Interviewer: The target is a RelE/ParE family toxin from a Flavobacteriales type II toxin-antitoxin system: MVEQQHYEIEITHPARKRYREEILNYLLDNFSFERALKINDNITELVATLSTIPERGTLEQQLENYHQKFRFILHKETRNLEIKIIYYVNQSIKKVYVTDFFPVLMYPEKLKRRN

The starting binder is a nanobody, numbered sequentially rather than by an antibody scheme: QVQLVESGGGLVQAGGSLRLSCAVSGRTSSIPAMGWFRQAPGKEREFVAGITWDGKKTYVADSAKGRFTISRDNAKNSVYLQMDSLKPEDTALYYCAAVTLGPRISPSEPARSTYWGQGTQVTVSS

Modelled complex:
């Protein structure tokens, strides 16, 4: 039975830094500015879904040796753009900590020269 | 919430210059990119220029290249659009936009990644 519990979501500084420096910069370099904003909205909306049933994410086996149970969900924007969102849940304070935005696939569909 | 207030618009002769300002207030930490858009009557909103938080990368639409320069002053939480060699075709309502991925997403607040100002009018006479 799903309880109507909502979790606060905190995006850690390292996760925000990687997102800003790698993912958003890639979007701005490889899509129109408007399209980049839409993709940013799509990723934000997916992160927001972690406010409910956050344990639905897949356990991250590469991080099994940590005390926290790290999980991930995937954002697939295009066949060439897929982001792994890594997080853990603190049940006692009802918070989700997003700790990384990892680009599983991130390469251009069509290379463009920038003037 | 993030609030954006544009200023600096006005009436100017073709060939003239204007500098638009966008002041950002509210929860302003971690605004990774900002930009300017414009909308002329009866037309779709179009991109004009964008800039990253650190100011190291700028993006300018083809119609404005060589004429418009975007910059930002993080100490004042402001973004500027210097518009030179203005043409009647530049007449439009100019909007500032901010892209943010803040440190929190709360269930009591709508998830938002893009904020828009109300716009400042630029009119270029021939």
């Amino acid at each position: 039975m799903v309880e109507q519990q909502h979790y606060e979501i905190e995006i850690t500084h390292p996760a925000r830094k990687r997102y800003r420096e790698e993912i958003l910069n890639y979007l701005l370099d490889n899509f129109s500015f408007e399209r980049a904003l839409k993709i940013n909205d799509n990723i934000t909306e997916l992160v927001a879904t972690l406010s409910t049933i956050p344990e639905r994410g897949t356990l991250e086996q590469q991080l099994e040796n940590y005390h926290q149970k790290f999980r991930f969900i995937l954002h697939k924007e295009t066949r060439n753009l897929e982001i792994k969102i890594i997080y853990y849940v603190n049940q006692s304070i009802k918070k989700v900590y997003v700790t990384d935005f990892f680009p599983v696939l991130m390469y251009p569909e069509k290379l463009k020269r920038r003037n | 919430q993030v609030q954006l207030v544009e200023s600096g618009g006005g009436l100017v002769q073709a060939g003239g210059s204007l500098r638009l300002s966008c002041a950002v207030s509210g929860r302003t930490s971690s605004i990774p990119a900002m930009g300017w858009f414009r909308q002329a009557p009866g037309k779709e909103r179009e991109f004009v220029a964008g800039i990253t938080w650190d100011g190291k990368k700028t993006y300018v639409a083809d119609s404005a290249k060589g004429r418009f320069t975007i910059s930002r002053d993080n100490a004042k939480n402001s973004v500027y659009l210097q518009m030179d060699s203005l043409k009647p075709e530049d007449t439009a309502l100019y909007y500032c936009a901010a892209v943010t991925l803040g440190p929190r997403i709360s269930p009591s607040e709508p998830a938002r990644s893009t904020y828009w100002g109300q716009g400042t009018q630029v009119t270029v006479s021939s």

Where does it sit?

Designer: Every structure and binding effect here is a prediction; nothing is measured. CDR3 pairs with the target's strand at Ile9 and Ile11 and reaches the neighbouring helices. CDR1, CDR2 and the framework cover the target's Leu24, Leu28, Phe33 and Leu37. Mutated residues are always the binder's, and their partners the target's.

Interviewer: The first mutant combines Gly50Leu in CDR2 with Gly102Met and Arg112His in CDR3. Gly50 grazes Phe33, Gly102 brushes Ile11 and Arg16, and Arg112 skims Thr44. Is affinity likely to rise or fall?

Designer: It is predicted to fall sharply, and no reliable pose emerges. Either glycine may sit where a side chain cannot fit.

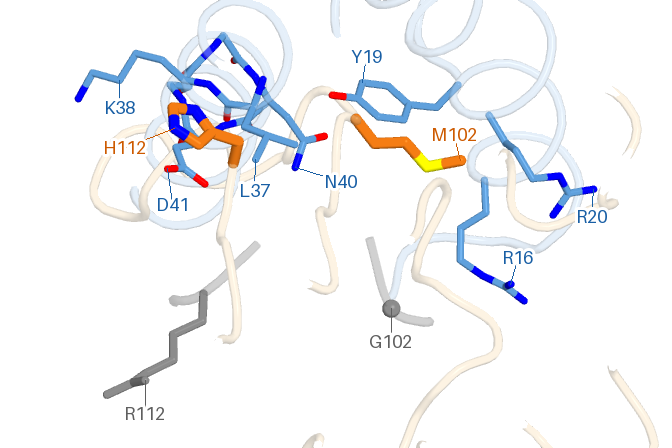
Gly102Met and Arg112His overlaid on the earlier pose near Arg16 and Asp41, with old side chains gray, new ones orange and target residues blue. These views use one predicted model apiece and draw its polar contacts as dashes; the text counts only contacts that most of the models share.

Interviewer: Would Gly50Val with Ser113Tyr strengthen the grip? In CDR3, Ser113 lies against Asn40 and Thr44 and hydrogen-bonds to Asp41.

Designer: No, the modelled grip is far weaker, again without a dependable pose. Both mutations add bulk, so crowding is plausible.

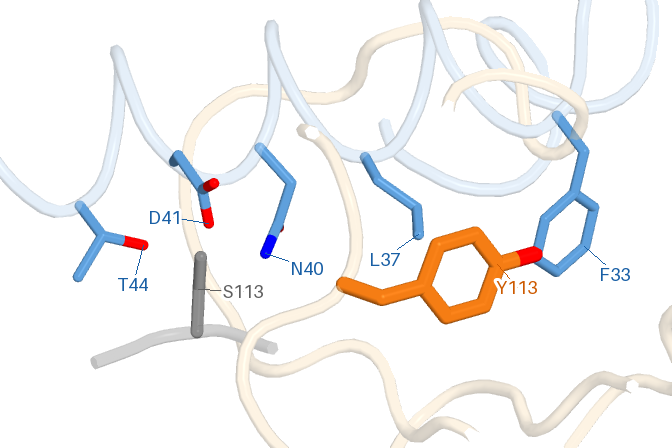
Ser113Tyr overlaid on the earlier pose near Asn40, Asp41 and Thr44.

Interviewer: In CDR3, Leu101 packs against Ile11, Tyr19 and the target's Phe101, while Ser106 touches Glu8. Do Leu101His and Ser106Tyr impair binding?

Designer: No, predicted binding is about unchanged, so the starting design stays. His101 moves to Arg20 and Tyr106 finds no lasting partner. New contacts at Thr44 and Leu37 may compensate.

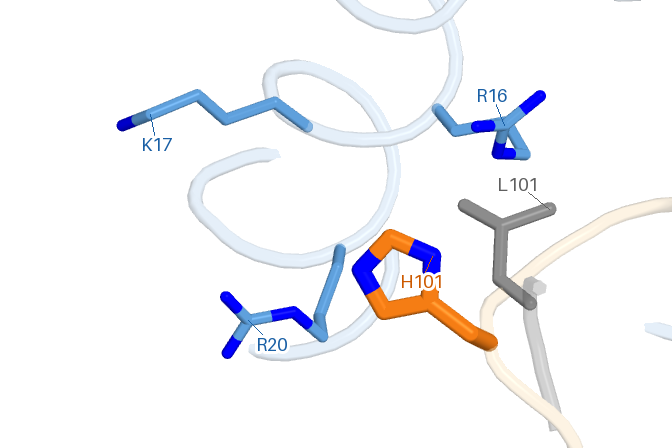
Leu101His near Arg16 and Arg20, with the old binder overlaid on the new pose.

Interviewer: Lys57 in CDR2 forms a salt bridge with Asp29. Pro103 in CDR3 touches Arg16 and pairs its backbone with Ile11. Do Lys57Arg and Pro103Val favour binding or disfavour it?

Designer: They favour it in the prediction, making this the running best. Arg57 keeps the bridge and adds packing on Asn25. Val103 retains proline's contacts and may suit strand pairing better, though either mutation could be responsible.

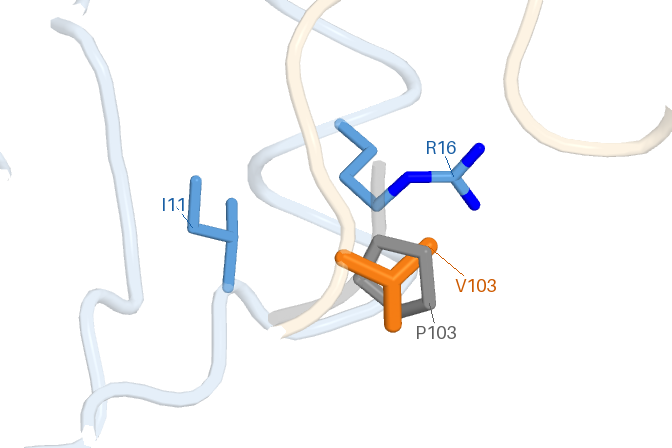
Pro103Val beside Ile11 and Arg16.

Interviewer: Next are Arg57His and Ile105Lys. Arg57 holds Asp29, while Ile105 in CDR3 pairs with Ile9's backbone and packs against Ile9 and Ala48. Gain or loss?

Designer: An expected loss. The salt bridge goes, as do the backbone bonds to Ile9 and Ile11. Histidine is shorter and mostly neutral, and lysine probably suits that nonpolar patch poorly.

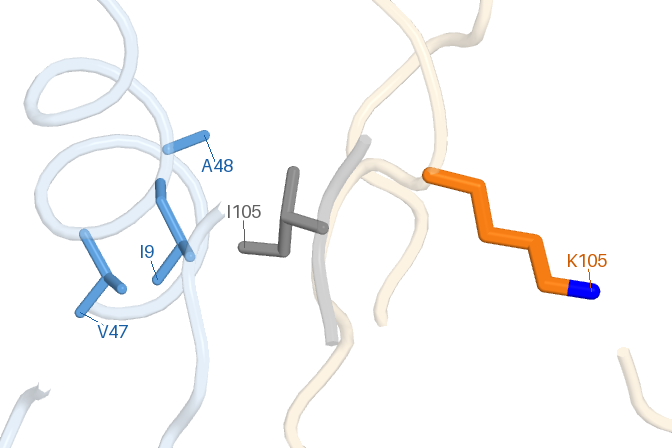
Ile105Lys near Ile9, Val47 and Ala48.

Interviewer: Pro32 in CDR1 rests on Arg20 and Leu24, and Arg104 in CDR3 on Glu10. Would Pro32Leu with Arg104His tighten the hold?

Designer: Yes, the computed hold is stronger, and both join the running best. His104 stays on Glu10, while Leu32 additionally reaches Tyr19, perhaps filling a hydrophobic gap.

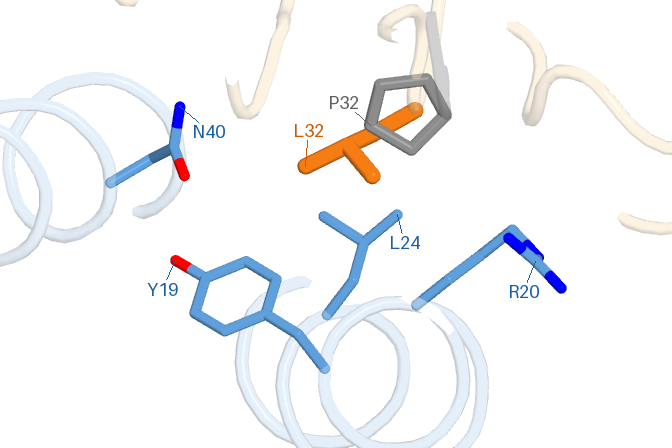
Pro32Leu among Tyr19, Arg20 and Leu24.

Interviewer: Leu101 now touches Ile11, Arg16, Tyr19 and Phe101, and Arg112 still skims Thr44. Do Leu101Arg and Arg112Tyr hurt binding?

Designer: Yes, predicted binding suffers. Arg101 hydrogen-bonds to Tyr19, Asn40 and Thr44 but leaves Ile11, and Tyr112 makes no stable contact. Those bonds may not repay burying a charge.

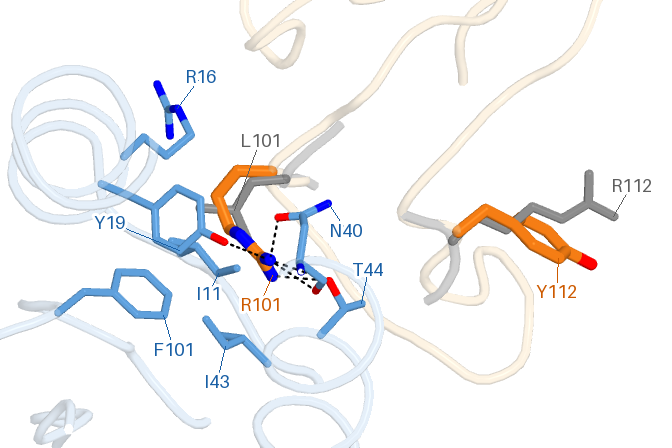
Leu101Arg and Arg112Tyr near Tyr19, Asn40 and Thr44.

Interviewer: In CDR2, Arg57 meets Asn25 and Asp29, and Tyr59 covers Leu28 and Phe33. Are Arg57Pro and Tyr59Ile favourable?

Designer: They are modelled as unfavourable. Pro57 loses both partners and Ile59 keeps only Leu28, so lost charge and reach probably matter.

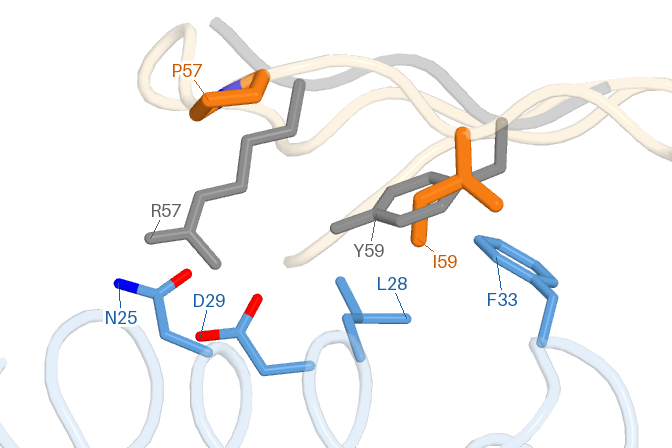
Arg57Pro and Tyr59Ile near Leu28, Asp29 and Phe33.

Interviewer: Leu32 sits on Tyr19, Arg20 and Leu24, and Tyr59 on Leu28 and Phe33. Would Leu32Tyr with Tyr59Val gain or lose affinity?

Designer: It likely loses affinity. Tyr32 keeps the same partners, but Val59 holds none, suggesting that position needs a larger side chain.

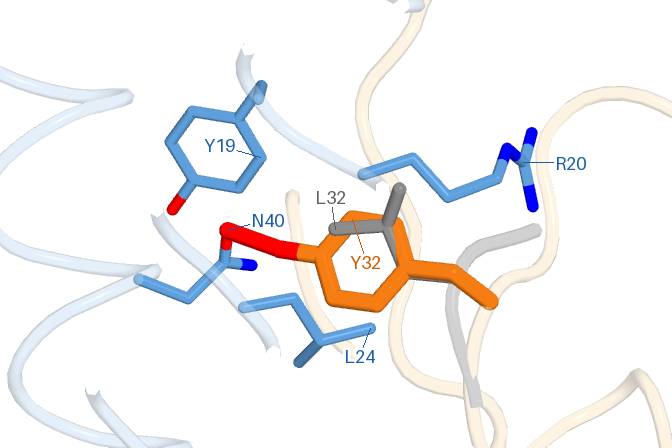
Leu32Tyr beside Tyr19, Arg20 and Leu24.

Interviewer: Back to Leu101, against Ile11 and Tyr19, and Arg112, skimming Thr44. Would Leu101Val and Arg112Pro strengthen the grip?

Designer: No, the predicted grip weakens. Val101 only grazes its neighbours, presumably being too short, and Pro112 has no settled partner.

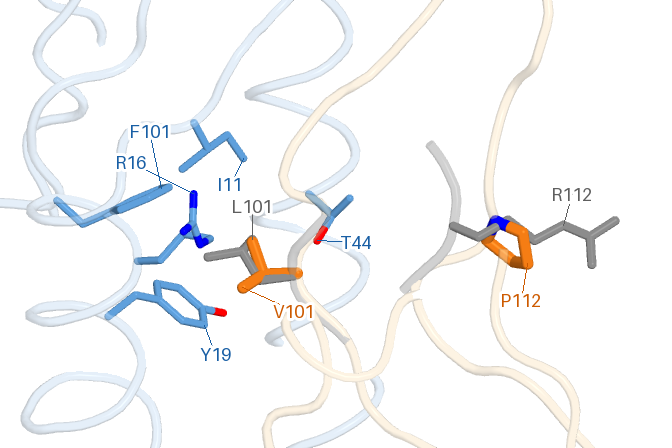
Leu101Val and Arg112Pro near Ile11, Tyr19 and Thr44.

Interviewer: Gly35 in CDR1 and Ile51 in CDR2 both just brush Phe33. Do Gly35Arg and Ile51Leu impair binding?

Designer: No, computed binding roughly holds, but neither is kept. Leu51 changes little. Arg35 bridges to Glu34 and packs against Phe33 and Leu37, while the binder's Phe37 loses those last two, which looks like an even trade.

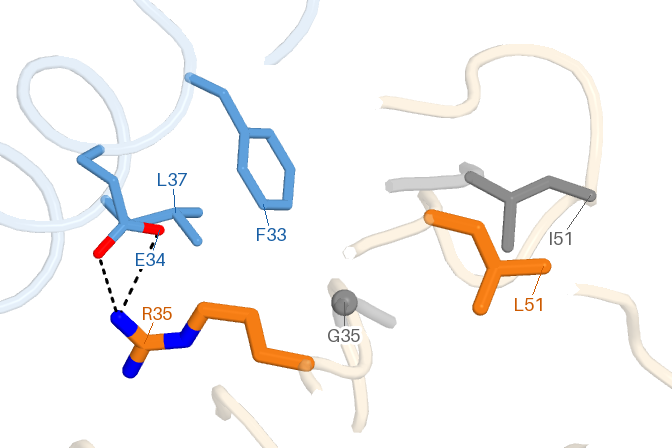
Gly35Arg and Ile51Leu near Phe33, Glu34 and Leu37.

Interviewer: In CDR3, Val99 touches Phe33, Leu37 and Asn40, Ser108 has no steady partner, and Ala111 grazes Thr44 and Ala48. Do Val99Met, Ser108Asn and Ala111Pro help or hinder?

Designer: They are predicted to help, and all enter the running best. Met99 trades Phe33 for Leu24 and Ala36, Pro111 settles on Ala48, and Asn108 stays free. Better filling between the helices or a stiffer loop could explain it.

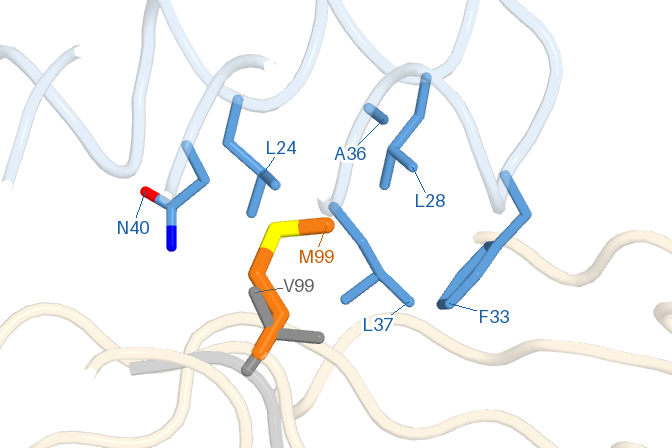
Val99Met among Leu24, Ala36, Leu37 and Asn40.

Interviewer: With Met99 so placed and Gly102 brushing Ile11 and Arg16, would Met99Asn plus Gly102Trp raise or lower affinity?

Designer: Expected affinity drops steeply. Asn99 hydrogen-bonds to Asn40 but abandons Leu24 and Ala36. Trp102 meets Ile11, Thr44 and Val47, while the binder's Leu101 comes off Ile11. Lost nonpolar packing and crowding may both contribute.

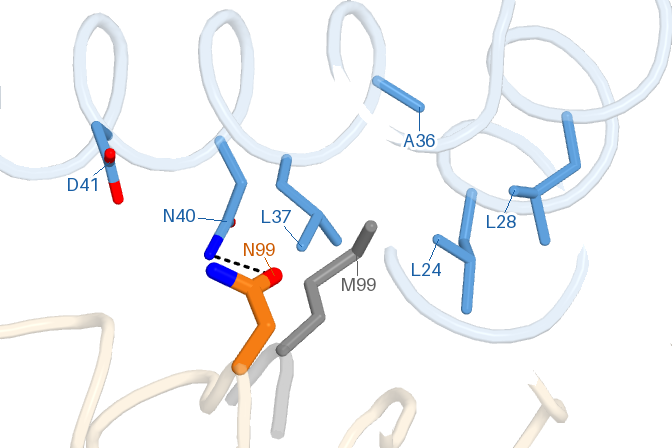
Met99Asn near Leu24, Leu37 and Asn40.

Interviewer: Ser29 in CDR1 has no regular contact, and His104 lies on Glu10. Would Ser29Phe and His104Arg strengthen binding?

Designer: No, predicted binding stays about level, so neither is adopted. Phe29's backbone bonds to Arg16. Arg104 bridges to Glu8 and Glu10, but repulsion from the target's nearby Lys95 may offset that.

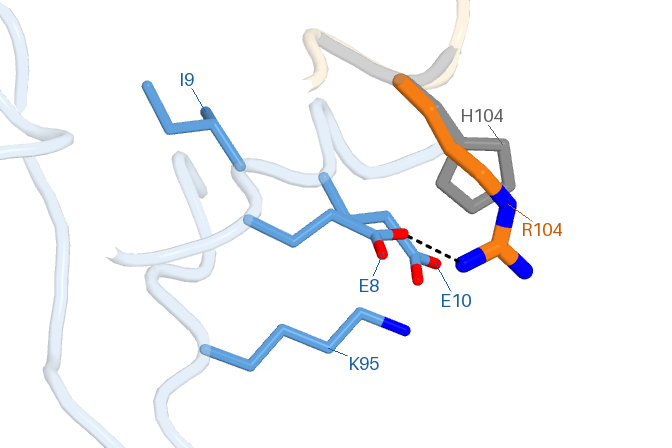
His104Arg near Glu8, Glu10 and Lys95.

Interviewer: Leu32 spans Tyr19, Arg20 and Leu24. Thr114 in CDR3 touches Leu37 and hydrogen-bonds to Asp41. Do Leu32Val and Thr114Met impair binding?

Designer: Yes, in the model. Val32 falls short of Tyr19, and Met114 keeps Leu37 but has no hydroxyl for Asp41. Either loss could matter.

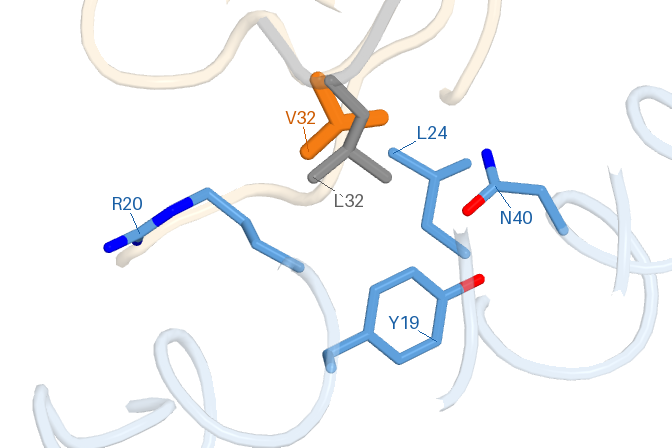
Leu32Val near Tyr19, Arg20 and Leu24.

Interviewer: Ser30 in CDR1 lacks a steady partner, Thr52 in CDR2 grazes Leu28, and Thr114 holds Leu37 and Asp41. Are Ser30Tyr, Thr52Met and Thr114Asn favourable?

Designer: They are computed to be unfavourable. Tyr30 reaches Arg16, Met52 reaches Leu24, and Asn114 bonds to Asn40 and Leu37's backbone instead of Asp41. However, Val103 loses its backbone bond to Ile11, so the new contacts may come at the expense of strand pairing.

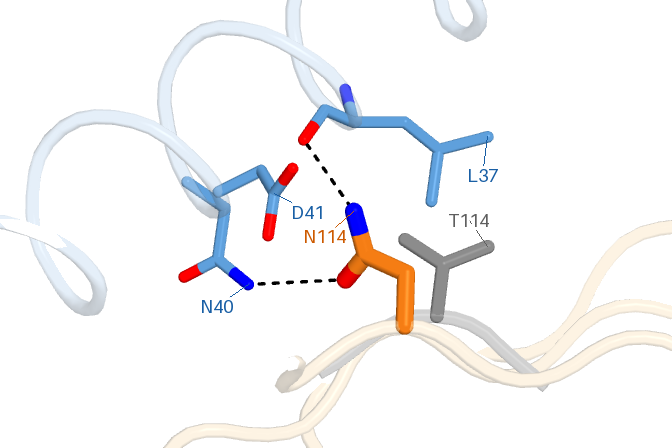
Thr114Asn near Leu37, Asn40 and Asp41.

Interviewer: In CDR1, Ala33 rests on the target's Phe33, which Gly35 brushes. Is Ala33Ile with Gly35Asp likely to gain or lose affinity?

Designer: The predicted loss is large. Both touch Phe33, and Ile33 adds Leu24 and Leu28, but the binder's Phe37 loses Phe33 and Glu34. Isoleucine may crowd the site, or aspartate may repel Glu34, where arginine formed a bridge.

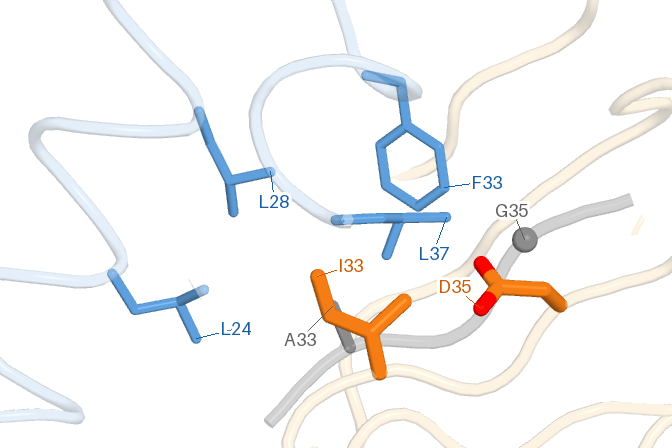
Ala33Ile and Gly35Asp near Leu24, Leu28 and Phe33.

Interviewer: Which design is best overall?

Designer: The one carrying Pro32Leu, Lys57Arg, Val99Met, Pro103Val, Arg104His, Ser108Asn and Ala111Pro. It is predicted to bind far better than the start, with a confidently modelled interface: QVQLVESGGGLVQAGGSLRLSCAVSGRTSSILAMGWFRQAPGKEREFVAGITWDGKRTYVADSAKGRFTISRDNAKNSVYLQMDSLKPEDTALYYCAAMTLGVHISPNEPPRSTYWGQGTQVTVSS

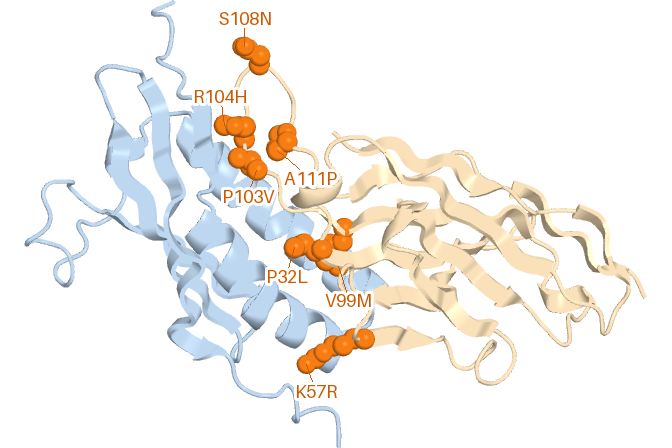
The final complex, with the target pale blue, the binder pale orange and side chains that differ from the start as orange spheres.

Interviewer: So what does this target want from a binder?

Designer: The predictions favour nonpolar Val103 and Ile105, with their backbones paired to the target's Ile11 and Ile9. Against the helices, they favour hydrophobic side chains with reach: Leu32 for Tyr19, Met99 for Leu24 and Leu37, and Leu101 for Tyr19 and neighbouring Ile11, though histidine appears tolerable there. The binder's Phe37 and Phe47 cover the target's Phe33. Polar anchors complete the interface, with Arg57 and Tyr59 on Asp29, and the hydroxyls of Ser113 and Thr114 on Asp41.

They argue against bulk at Gly50 or Gly102, charge at 101 or 105, aspartate at 35, and shorter side chains at 32, 57, 59 or 99. Because the mutations come in groups, each of these preferences remains an inference.